# Fitting an antibody Fv to 6-carboxy-5,6,7,8-tetrahydropterin synthase

A helical glutamine, next to a proline and flanked by a short loop, marks this site on bacterial 6-carboxy-5,6,7,8-tetrahydropterin synthase. All structures and binding effects described here are computed, not measured.

Target: MKVRLTKRFRFEASHCLDHLPQEHPCFNSHGHSYKVDIEVYGEVDPVSGFMIDYGDLKKIVKPSIDLLDHQHLNNIEDLKYTTTEYLAKWLWDRVYPQLPELTKIIIYETGSTSCEYCGE

Starting antibody Fv: VH: QVQLQQSAAELARPGASVKMSCKASGYTYRLDTMHWIKQRPGQGLEWIGYIRPGRGIIEYNQKFRDKTTLTADKSSSTAYMQLSSLTSEDSAVYYCARRNVFLMALEYWGQGTLVTVSA VL: QAVVTQESALTTSPGETVTLTCRSSTGAGVALIFINWVQEKPDHLFTGLIGGTSNRLPGVPARFSGSLIGDKAALTITGAQTEDEAIYFCALLYVRIGVFGGGTKLTVL

In silico complex, binder last:
């Protein structure tokens, strides 16, 4: 039996898109309450009944979330842009080597918008 | 403490196949992966690939994809590597190594299995 | 195709500090976090030392430490001992790629 599991993480951060024209609404610094959905896919272990222990998933992912939490994202040296597209890739590159079951990262910057990244 | 015991040396002819084993004893974490590494004299180490036992997750170095088959038996805590279509280039020592998923390191290594391919 | 480069040989003396380096041909950034260090002692005795940038494995002596120095991963032995004479490999296990460096032979005289 194969399943897809999703665990949600949250962090608070500020950023700006100061590579854009000054008149752009996102040019100036602003903050978001980010939500990050980590999707994994795989076999359910018939002995435990789990595909993956959520505590183990947290131990793998949380350290990367903590590097973003309560930060000004423009100060993160290896984050080229602070858009959700680049945040998703930044998280993927840190999580996937420890968790090859990872199939999707979804980042919500607001309640109405999201970015989905599948490692391509 | 984890120990990795590898199967005995193999002597094979060109074109044959060999299958070696790596048995883990002691506590192992279910998310840890078993890696396979080739060492030829004077050639250093080459990464072959890994398997996460019981999870259906296998990754191969593209160089070895047509040469190697990785399998595992979760109930016996044993990983296997099969080498096919043997040539003299396959003569080497082959290691299994357990990667700690949280520390991101090849923590425990087997003693190696010598494969000799001769006519 | 990634290539991992190490010094071929280094010589030190007991009590000295020595630093081994490891550079990836892909250069930068996040890949260096996934460098790990392995010691090979005579008769093919392999032991893990460091994972990630600086995660010392259980049972590894405190004189071994890992770090980033510029664009390189580094293994530092603070107060080298004669038993530290060995070959040291760095390995990049990043995304779907595994690559070992050529290894550094450390001589302790």
């Amino acid at each position: 039996m194969k399943v897809r599991l999703t665990k949600r993480f949250r962090f608070e951060a500020s950023h700006c898109l100061d590579h854009l024209p000054q008149e752009h609404p996102c040019f100036n610094s602003h903050g978001h309450s980010y939500k990050v959905d980590i999707e994994v896919y795989g076999e359910v272990d018939p002995v435990s009944g789990f595909m993956i222990d959520y505590g183990d998933l947290k131990k793998i992912v949380k350290p990367s979330i903590d590097l973003l939490d309560h930060q000004h994202l423009n100060n993160i040296e290896d984050l080229k842009y602070t858009t959700t597209e680049y945040l998703a890739k930044w998280l993927w590159d840190r999580v996937y080597p420890q968790l090859p079951e990872l199939t999707k990262i979804i980042i919500y910057e607001t309640g109405s918008t999201s970015c989905e990244y599948c490692g391509e | 403490q984890v120990q990795l015991q590898q199967s005995a040396a193999e002597l094979a002819r060109p074109g044959a196949s060999v299958k070696m084993s790596c048995k883990a004893s002691g506590y192992t974490y279910r998310l840890d992966t078993m890696h396979w590494i080739k060492q030829r004299p004077g050639q250093g180490l080459e990464w072959i690939g890994y398997i996460r036992p019981g999870r259906g997750i296998i990754e191969y170095n593209q160089k070895f994809r047509d040469k190697t088959t990785l399998t595992a038996d979760k109930s016996s805590s044993t990983a296997y590597m099969q080498l096919s279509s043997l040539t003299s280039e396959d003569s080497a020592v082959y290691y299994c190594a357990r990667r700690n998923v949280f520390l991101m390191a090849l923590e425990y290594w087997g003693q190696g299995t010598l494969v000799t391919v001769s006519a | 195709q990634a290539v991992v480069t190490q010094e071929s040989a280094l010589t030190t003396s007991p009590g000295e500090t020595v630093t081994l380096t490891c550079r990836s041909s892909t250069g930068a950034g996040v890949a260096l976090i996934f460098i790990n260090w392995v010691q090979e002692k005579p008769d093919h005795l392999f032991t893990g030392l460091i994972g990630g940038t600086s995660n010392r494995l259980p049972g590894v002596p405190a004189r071994f430490s890992g770090s980033l120095i510029g664009d390189k991963a580094a293994l530092t032995i603070t107060g080298a001992q004669t038993e530290d004479e060995a070959i040291y490999f760095c390995a990049l296990l990043y995304v779907r790629i595994g690559v070992f460096g050529g290894g550094t032979k450390l001589t302790v005289l």

Numbering is sequential along each chain. Binder residues are labelled heavy-chain or light-chain, and the starting Fv is the first lead.

## Heavy-chain Y50V/V101L

Problem: Heavy-chain Tyr50 in CDR-H2 grazes target Pro100, and heavy-chain Val101 in CDR-H3 rests against target Gln98. What happens to binding with Y50V/V101L?

Solution: Predicted binding deteriorates sharply, and no reliable pose emerges. Losing the ring or lengthening the valine could each spoil the fit.

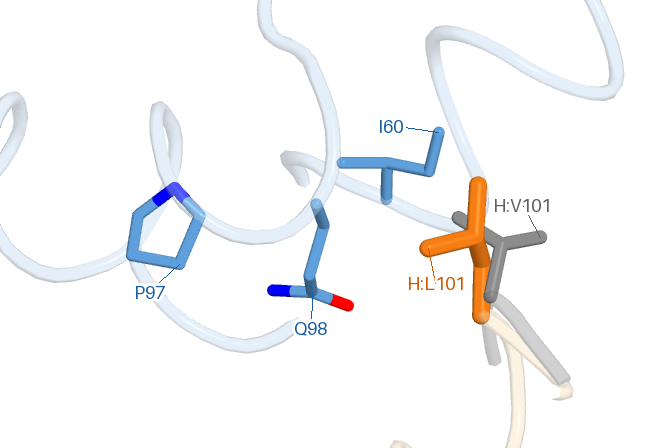
Heavy-chain V101L overlaid on the earlier pose near target Ile60, Pro97 and Gln98, with the old side chain gray, the new orange and the target blue. Here and below, any dashes link polar atoms that lie close in one sampled model; the discussion ignores those that don't recur across predictions.

## Heavy-chain V101P/light-chain F34Y

Problem: Heavy-chain Val101 contacts target Gln98, while light-chain Phe34 in CDR-L1 lies against target Arg94 and Pro97. Does V101P/F34Y compromise recognition?

Solution: Yes, predicted recognition is severely compromised, with no dependable placement. Proline restricts the backbone, and tyrosine adds a hydroxyl that may lack room or a partner.

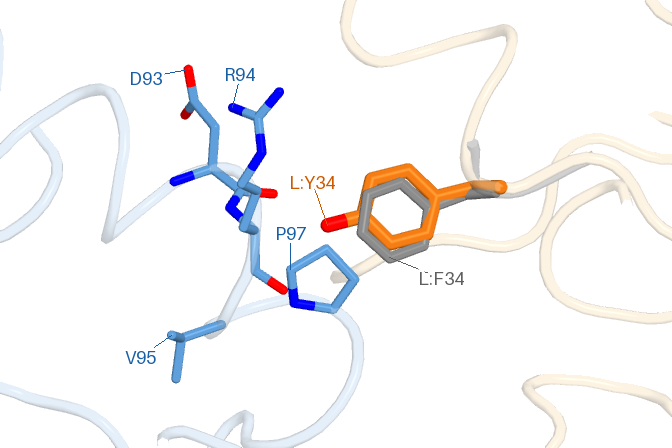
Light-chain F34Y overlaid near target Arg94 and Pro97.

## Heavy-chain M104Q/light-chain F34Y

Problem: Heavy-chain Met104 in CDR-H3 touches target Gln98, and light-chain Phe34 touches target Arg94 and Pro97. Explain whether M104Q/F34Y gains or loses affinity.

Solution: It loses much of its predicted affinity, and its pose is uncertain. Both changes add polarity, which may be costly to bury.

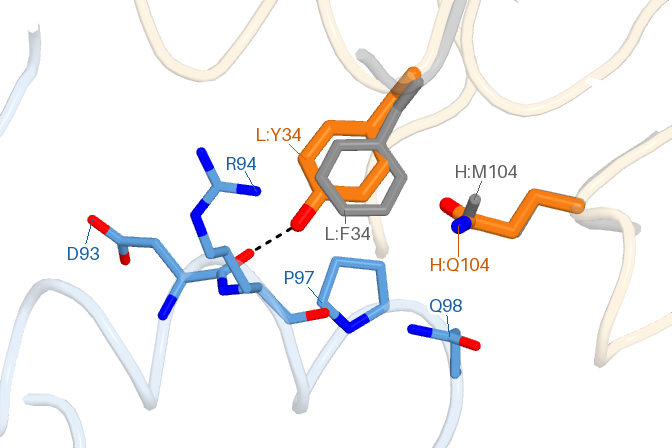
Heavy-chain M104Q and light-chain F34Y with target Arg94, Pro97 and Gln98.

## Heavy-chain R30S/light-chain V95G

Problem: Heavy-chain Arg30 in CDR-H1 brushes target Asp53, and light-chain Val95 in CDR-L3 leans on target Tyr96. If we introduce R30S/V95G, should we expect improvement?

Solution: Yes, improvement is expected, and this candidate becomes the current lead. Heavy-chain Ser30 has no lasting contact, and light-chain Gly95 only grazes target Pro97. These contacts do not explain the gain, though smaller residues may let the loops settle.

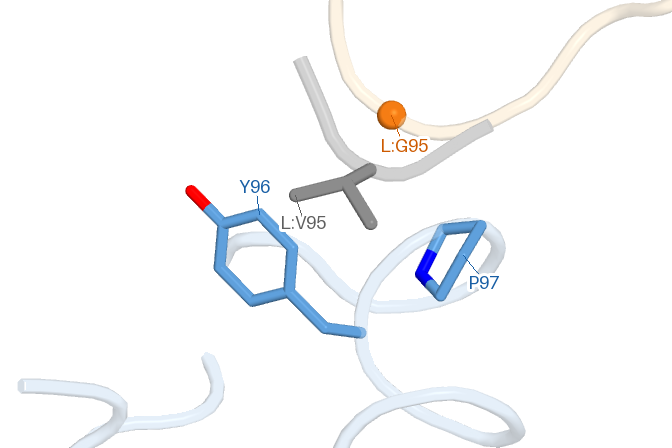
Light-chain V95G beside target Tyr96 and Pro97.

## Heavy-chain Y50D/light-chain F34Y

Problem: Heavy-chain Tyr50 skims target Pro100, and light-chain Phe34 meets target Arg94 and Pro97. Would Y50D/F34Y bind less well than the current lead?

Solution: Yes, far less well in the prediction, with no credible pose. A charge may suit the proline's surroundings poorly. F34Y has now accompanied three different changes in failing candidates, making it suspect, although it is untested alone.

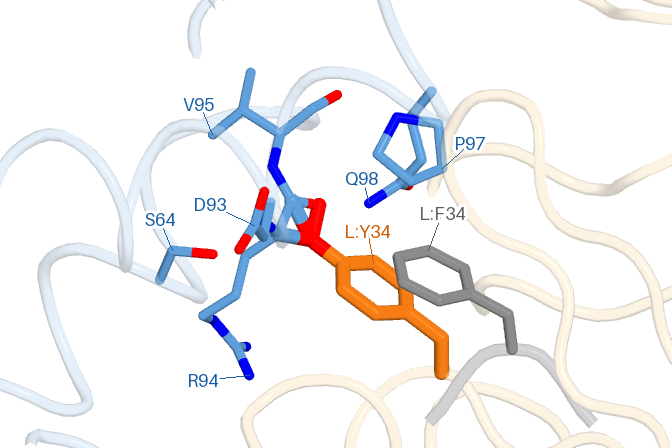
Light-chain F34Y near target Arg94, Pro97 and Gln98.

## Heavy-chain R52E/light-chain I33A

Problem: Heavy-chain Arg52 in CDR-H2 hydrogen-bonds to target Gln98's backbone, lies along Pro100 and Glu101, and forms a salt bridge with the latter. Light-chain Ile33 in CDR-L1 contacts target Arg94. Briefly, what is the expected effect of R52E/I33A?

Solution: It is expected to diminish binding greatly, leaving the pose unresolved. Charge reversal probably repels target Glu101, while alanine offers less packing surface.

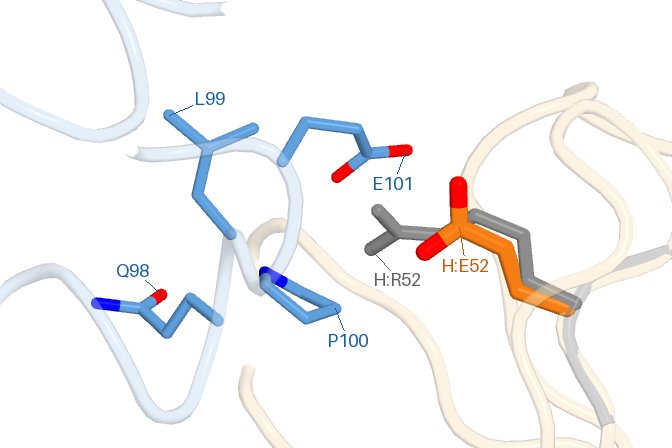
Heavy-chain R52E overlaid near target Gln98, Pro100 and Glu101.

## Heavy-chain Y29K/I57G

Problem: Heavy-chain Tyr29 in CDR-H1 touches and hydrogen-bonds to target Asp56. Heavy-chain Ile57 in CDR-H2 covers target Pro100 and Glu101. How does binding respond to Y29K/I57G?

Solution: Modelled binding deteriorates greatly, without a trustworthy pose. Lysine could pair with aspartate but lacks the ring, and glycine presumably leaves the proline uncovered.

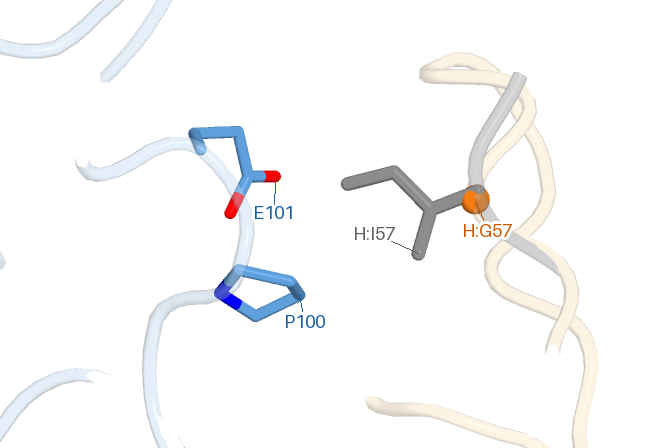
Heavy-chain I57G overlaid near target Pro100 and Glu101.

## Heavy-chain V101H/light-chain Y94W

Problem: In the current lead, heavy-chain Val101 contacts target Ile60 and Gln98, and light-chain Tyr94 in CDR-L3 rests on target Pro97. Does V101H/Y94W impair recognition?

Solution: Yes, predicted recognition suffers badly, and placement is uncertain. Both replacements are larger and may crowd the target's helices.

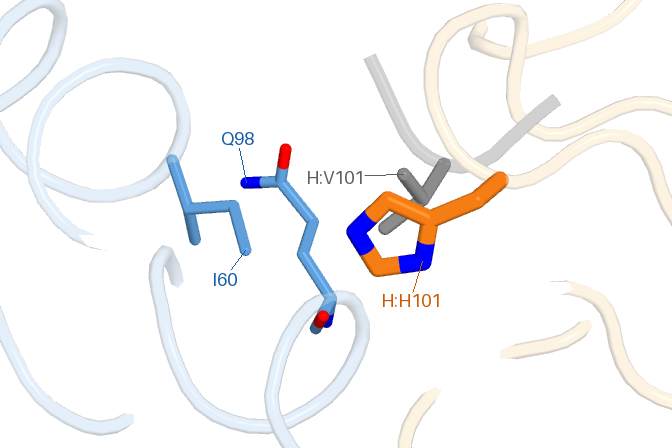
Heavy-chain V101H beside target Ile60 and Gln98.

## Heavy-chain I57Y/V101Y

Problem: Heavy-chain Ile57 lies against target Pro100 and Glu101, and heavy-chain Val101 against target Ile60 and Gln98. Does I57Y/V101Y gain or lose affinity?

Solution: It loses predicted affinity heavily, and no convincing pose appears. Aromatic rings may be too bulky for spaces filled by compact, branched side chains.

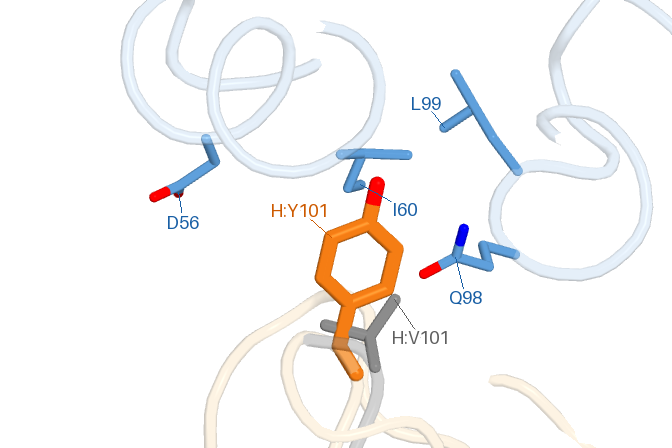
Heavy-chain V101Y overlaid near target Asp56, Ile60 and Gln98.

## Heavy-chain Y29K/I57L

Problem: Heavy-chain Tyr29 hydrogen-bonds to target Asp56, and heavy-chain Ile57 contacts target Pro100 and Glu101. Should we expect Y29K/I57L to improve the binder?

Solution: No, expect a steep decline, with no reliable pose. Leucine preserves hydrophobic bulk, so either its different branching or the recurring Y29K could be responsible.

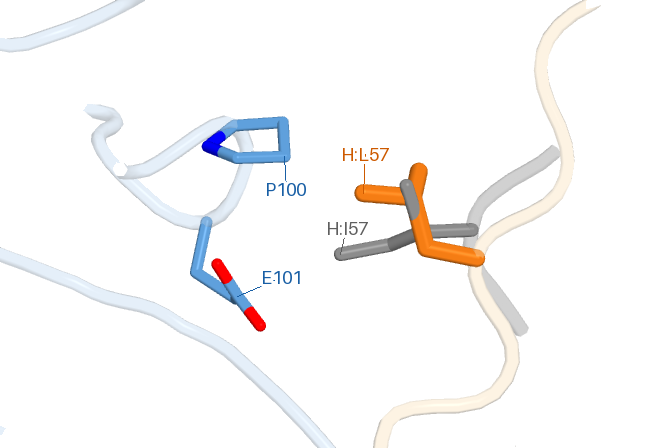
Heavy-chain I57L overlaid near target Pro100 and Glu101.

## Heavy-chain Y50W/I57V

Problem: Heavy-chain Tyr50 brushes target Pro100, while heavy-chain Ile57 covers both it and Glu101. Would Y50W/I57V bind less well than the current lead?

Solution: Yes, it is predicted to bind much less well. Yet heavy-chain Trp50 sits against target Pro100, and heavy-chain Val57 keeps both contacts, so the contacts leave the loss unexplained.

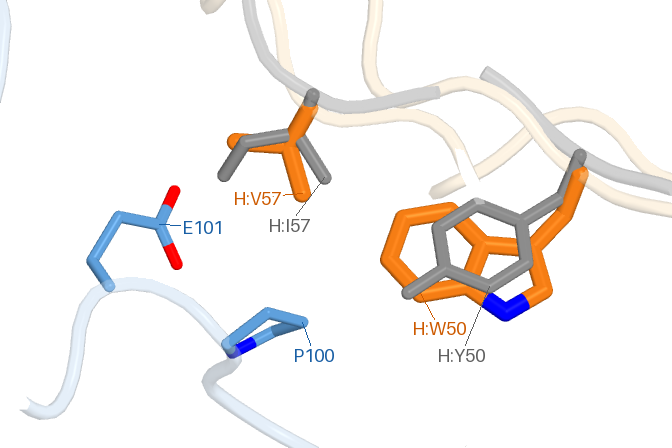
Heavy-chain Y50W/I57V beside target Pro100 and Glu101.

## Heavy-chain R55N/V101P

Problem: Heavy-chain Arg55 in CDR-H2 hydrogen-bonds to target Met51's backbone, and heavy-chain Val101 touches target Ile60 and Gln98. In short, what should R55N/V101P do?

Solution: It is expected to diminish binding. Heavy-chain Asn55 hydrogen-bonds to target Glu101, but heavy-chain Pro101 only grazes Gln98 and leaves Ile60. Light-chain Phe34 gains contact with target Gln98, while heavy-chain Tyr29 loses its hydrogen bond. Reduced packing by the proline is a plausible cause.

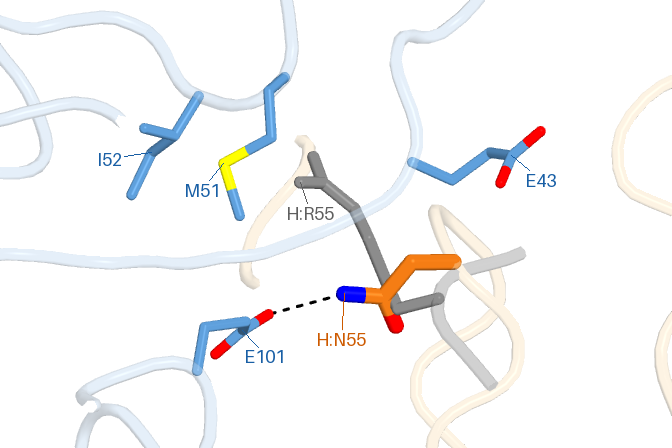
Heavy-chain R55N with target Met51 and Glu101.

## Heavy-chain Y50K/light-chain Y94S

Problem: Heavy-chain Tyr50 skims target Pro100, and light-chain Tyr94 lies on target Pro97. What happens to binding with Y50K/Y94S?

Solution: Predicted binding falls steeply, and the pose is indeterminate. Aromatic faces suit proline rings, and this candidate probably suffers from removing one or both.

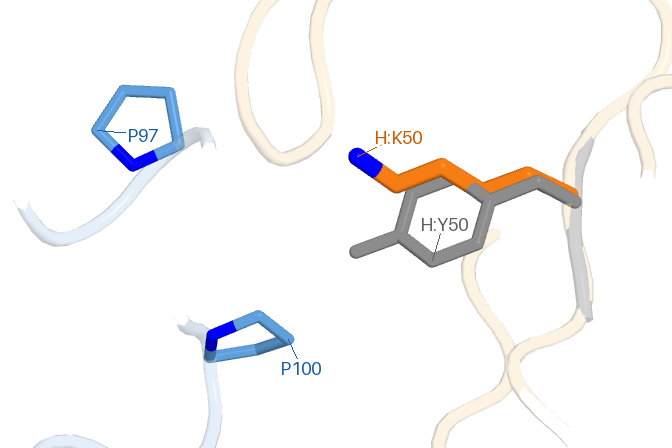
Heavy-chain Y50K overlaid near target Pro97 and Pro100.

## Heavy-chain G54Y/R55N

Problem: Heavy-chain Gly54 in CDR-H2 has no lasting target contact, and heavy-chain Arg55 hydrogen-bonds to target Met51's backbone. Does G54Y/R55N compromise recognition?

Solution: No, predicted recognition improves greatly, and this candidate becomes the current lead. Heavy-chain Tyr54 lies against target Asp45 and hydrogen-bonds to Ser48 and the Phe50 backbone. Heavy-chain Asn55 hydrogen-bonds to target Glu101, while heavy-chain Tyr29 loses its bond to Asp56. The tyrosine plausibly anchors the target loop with its ring and hydroxyl, but it is untested without R55N.

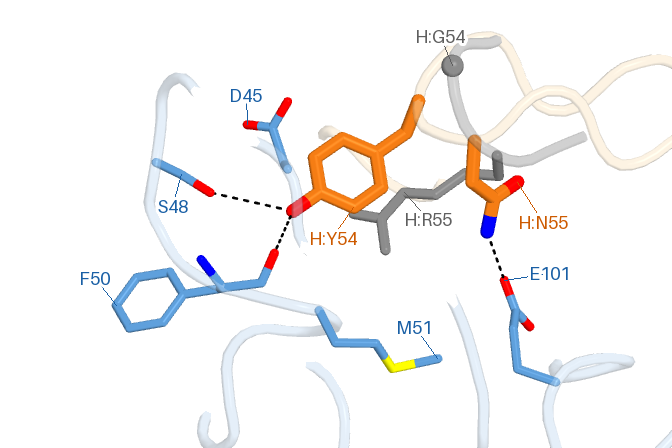
Heavy-chain G54Y/R55N with target Asp45, Ser48, Phe50 and Glu101.

## Heavy-chain L31F/N55S

Problem: Heavy-chain Leu31 in CDR-H1 lightly touches target Ile52, Asp56, Ile60 and Glu101, and heavy-chain Asn55 hydrogen-bonds to that glutamate. Explain whether L31F/N55S gains or loses affinity.

Solution: It loses predicted affinity by a wide margin. Heavy-chain Phe31 rests on target Ile52, heavy-chain Ser55 touches and hydrogen-bonds to Glu101, and heavy-chain Arg52 adds packing against Pro100 and Glu101. However, heavy-chain Tyr54 trades its bond to target Ser48 for one to the Met51 backbone, suggesting an unfavorable shift of the loop.

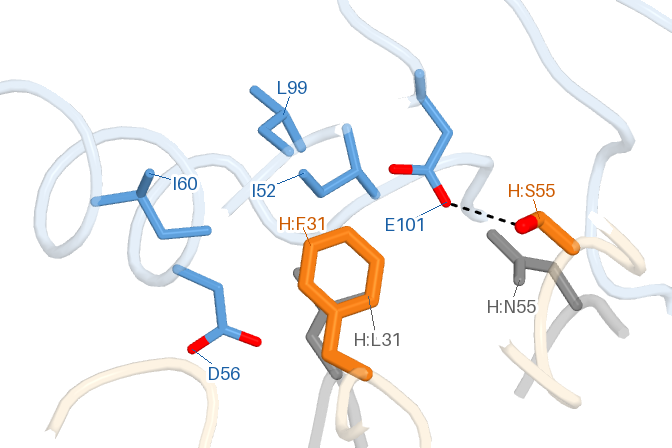
Heavy-chain L31F/N55S with target Ile52, Asp56, Ile60 and Glu101.

## What this target wants

The best design carries heavy-chain R30S/G54Y/R55N and light-chain V95G. Its modelled interface is confident, and its predicted binding far exceeds that of the starting Fv.

Final Fv: VH: QVQLQQSAAELARPGASVKMSCKASGYTYSLDTMHWIKQRPGQGLEWIGYIRPYNGIIEYNQKFRDKTTLTADKSSSTAYMQLSSLTSEDSAVYYCARRNVFLMALEYWGQGTLVTVSA VL: QAVVTQESALTTSPGETVTLTCRSSTGAGVALIFINWVQEKPDHLFTGLIGGTSNRLPGVPARFSGSLIGDKAALTITGAQTEDEAIYFCALLYGRIGVFGGGTKLTVL

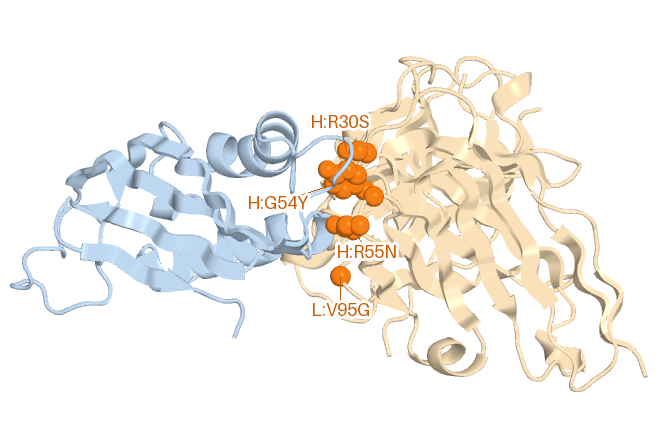
The final complex, with the target pale blue, the binder pale orange and changed side chains as orange spheres.

At the target's loops, the predictions favor polar partners with precise reach. Heavy-chain Tyr54 engages target Asp45, Ser48 and Phe50, and heavy-chain framework Lys74 forms a salt bridge with Asp45. Target Glu101 takes a positive charge from heavy-chain Arg52 and a hydrogen bond from heavy-chain Asn55, with heavy-chain Ile57 covering it and Pro100.

Along the helices, they favor close-fitting hydrophobic and aromatic side chains. Heavy-chain Val101 and Phe102 meet target Ile60, with the phenylalanine also reaching Asp56 and Lys59. Light-chain Val30, Ile33, Phe34 and Tyr94 together cover target Asp93, Arg94 and Pro97. Target Gln98 receives hydrogen bonds from heavy-chain Arg52, Arg99 and the Val101 backbone, plus packing from heavy-chain Met104 and light-chain Phe34.

Because every change comes paired, the warnings are provisional. The predictions favor keeping heavy-chain Tyr50 and Ile57, and avoiding an acid at heavy-chain 52, extra bulk or proline at heavy-chain 101, and a hydroxyl on light-chain Phe34.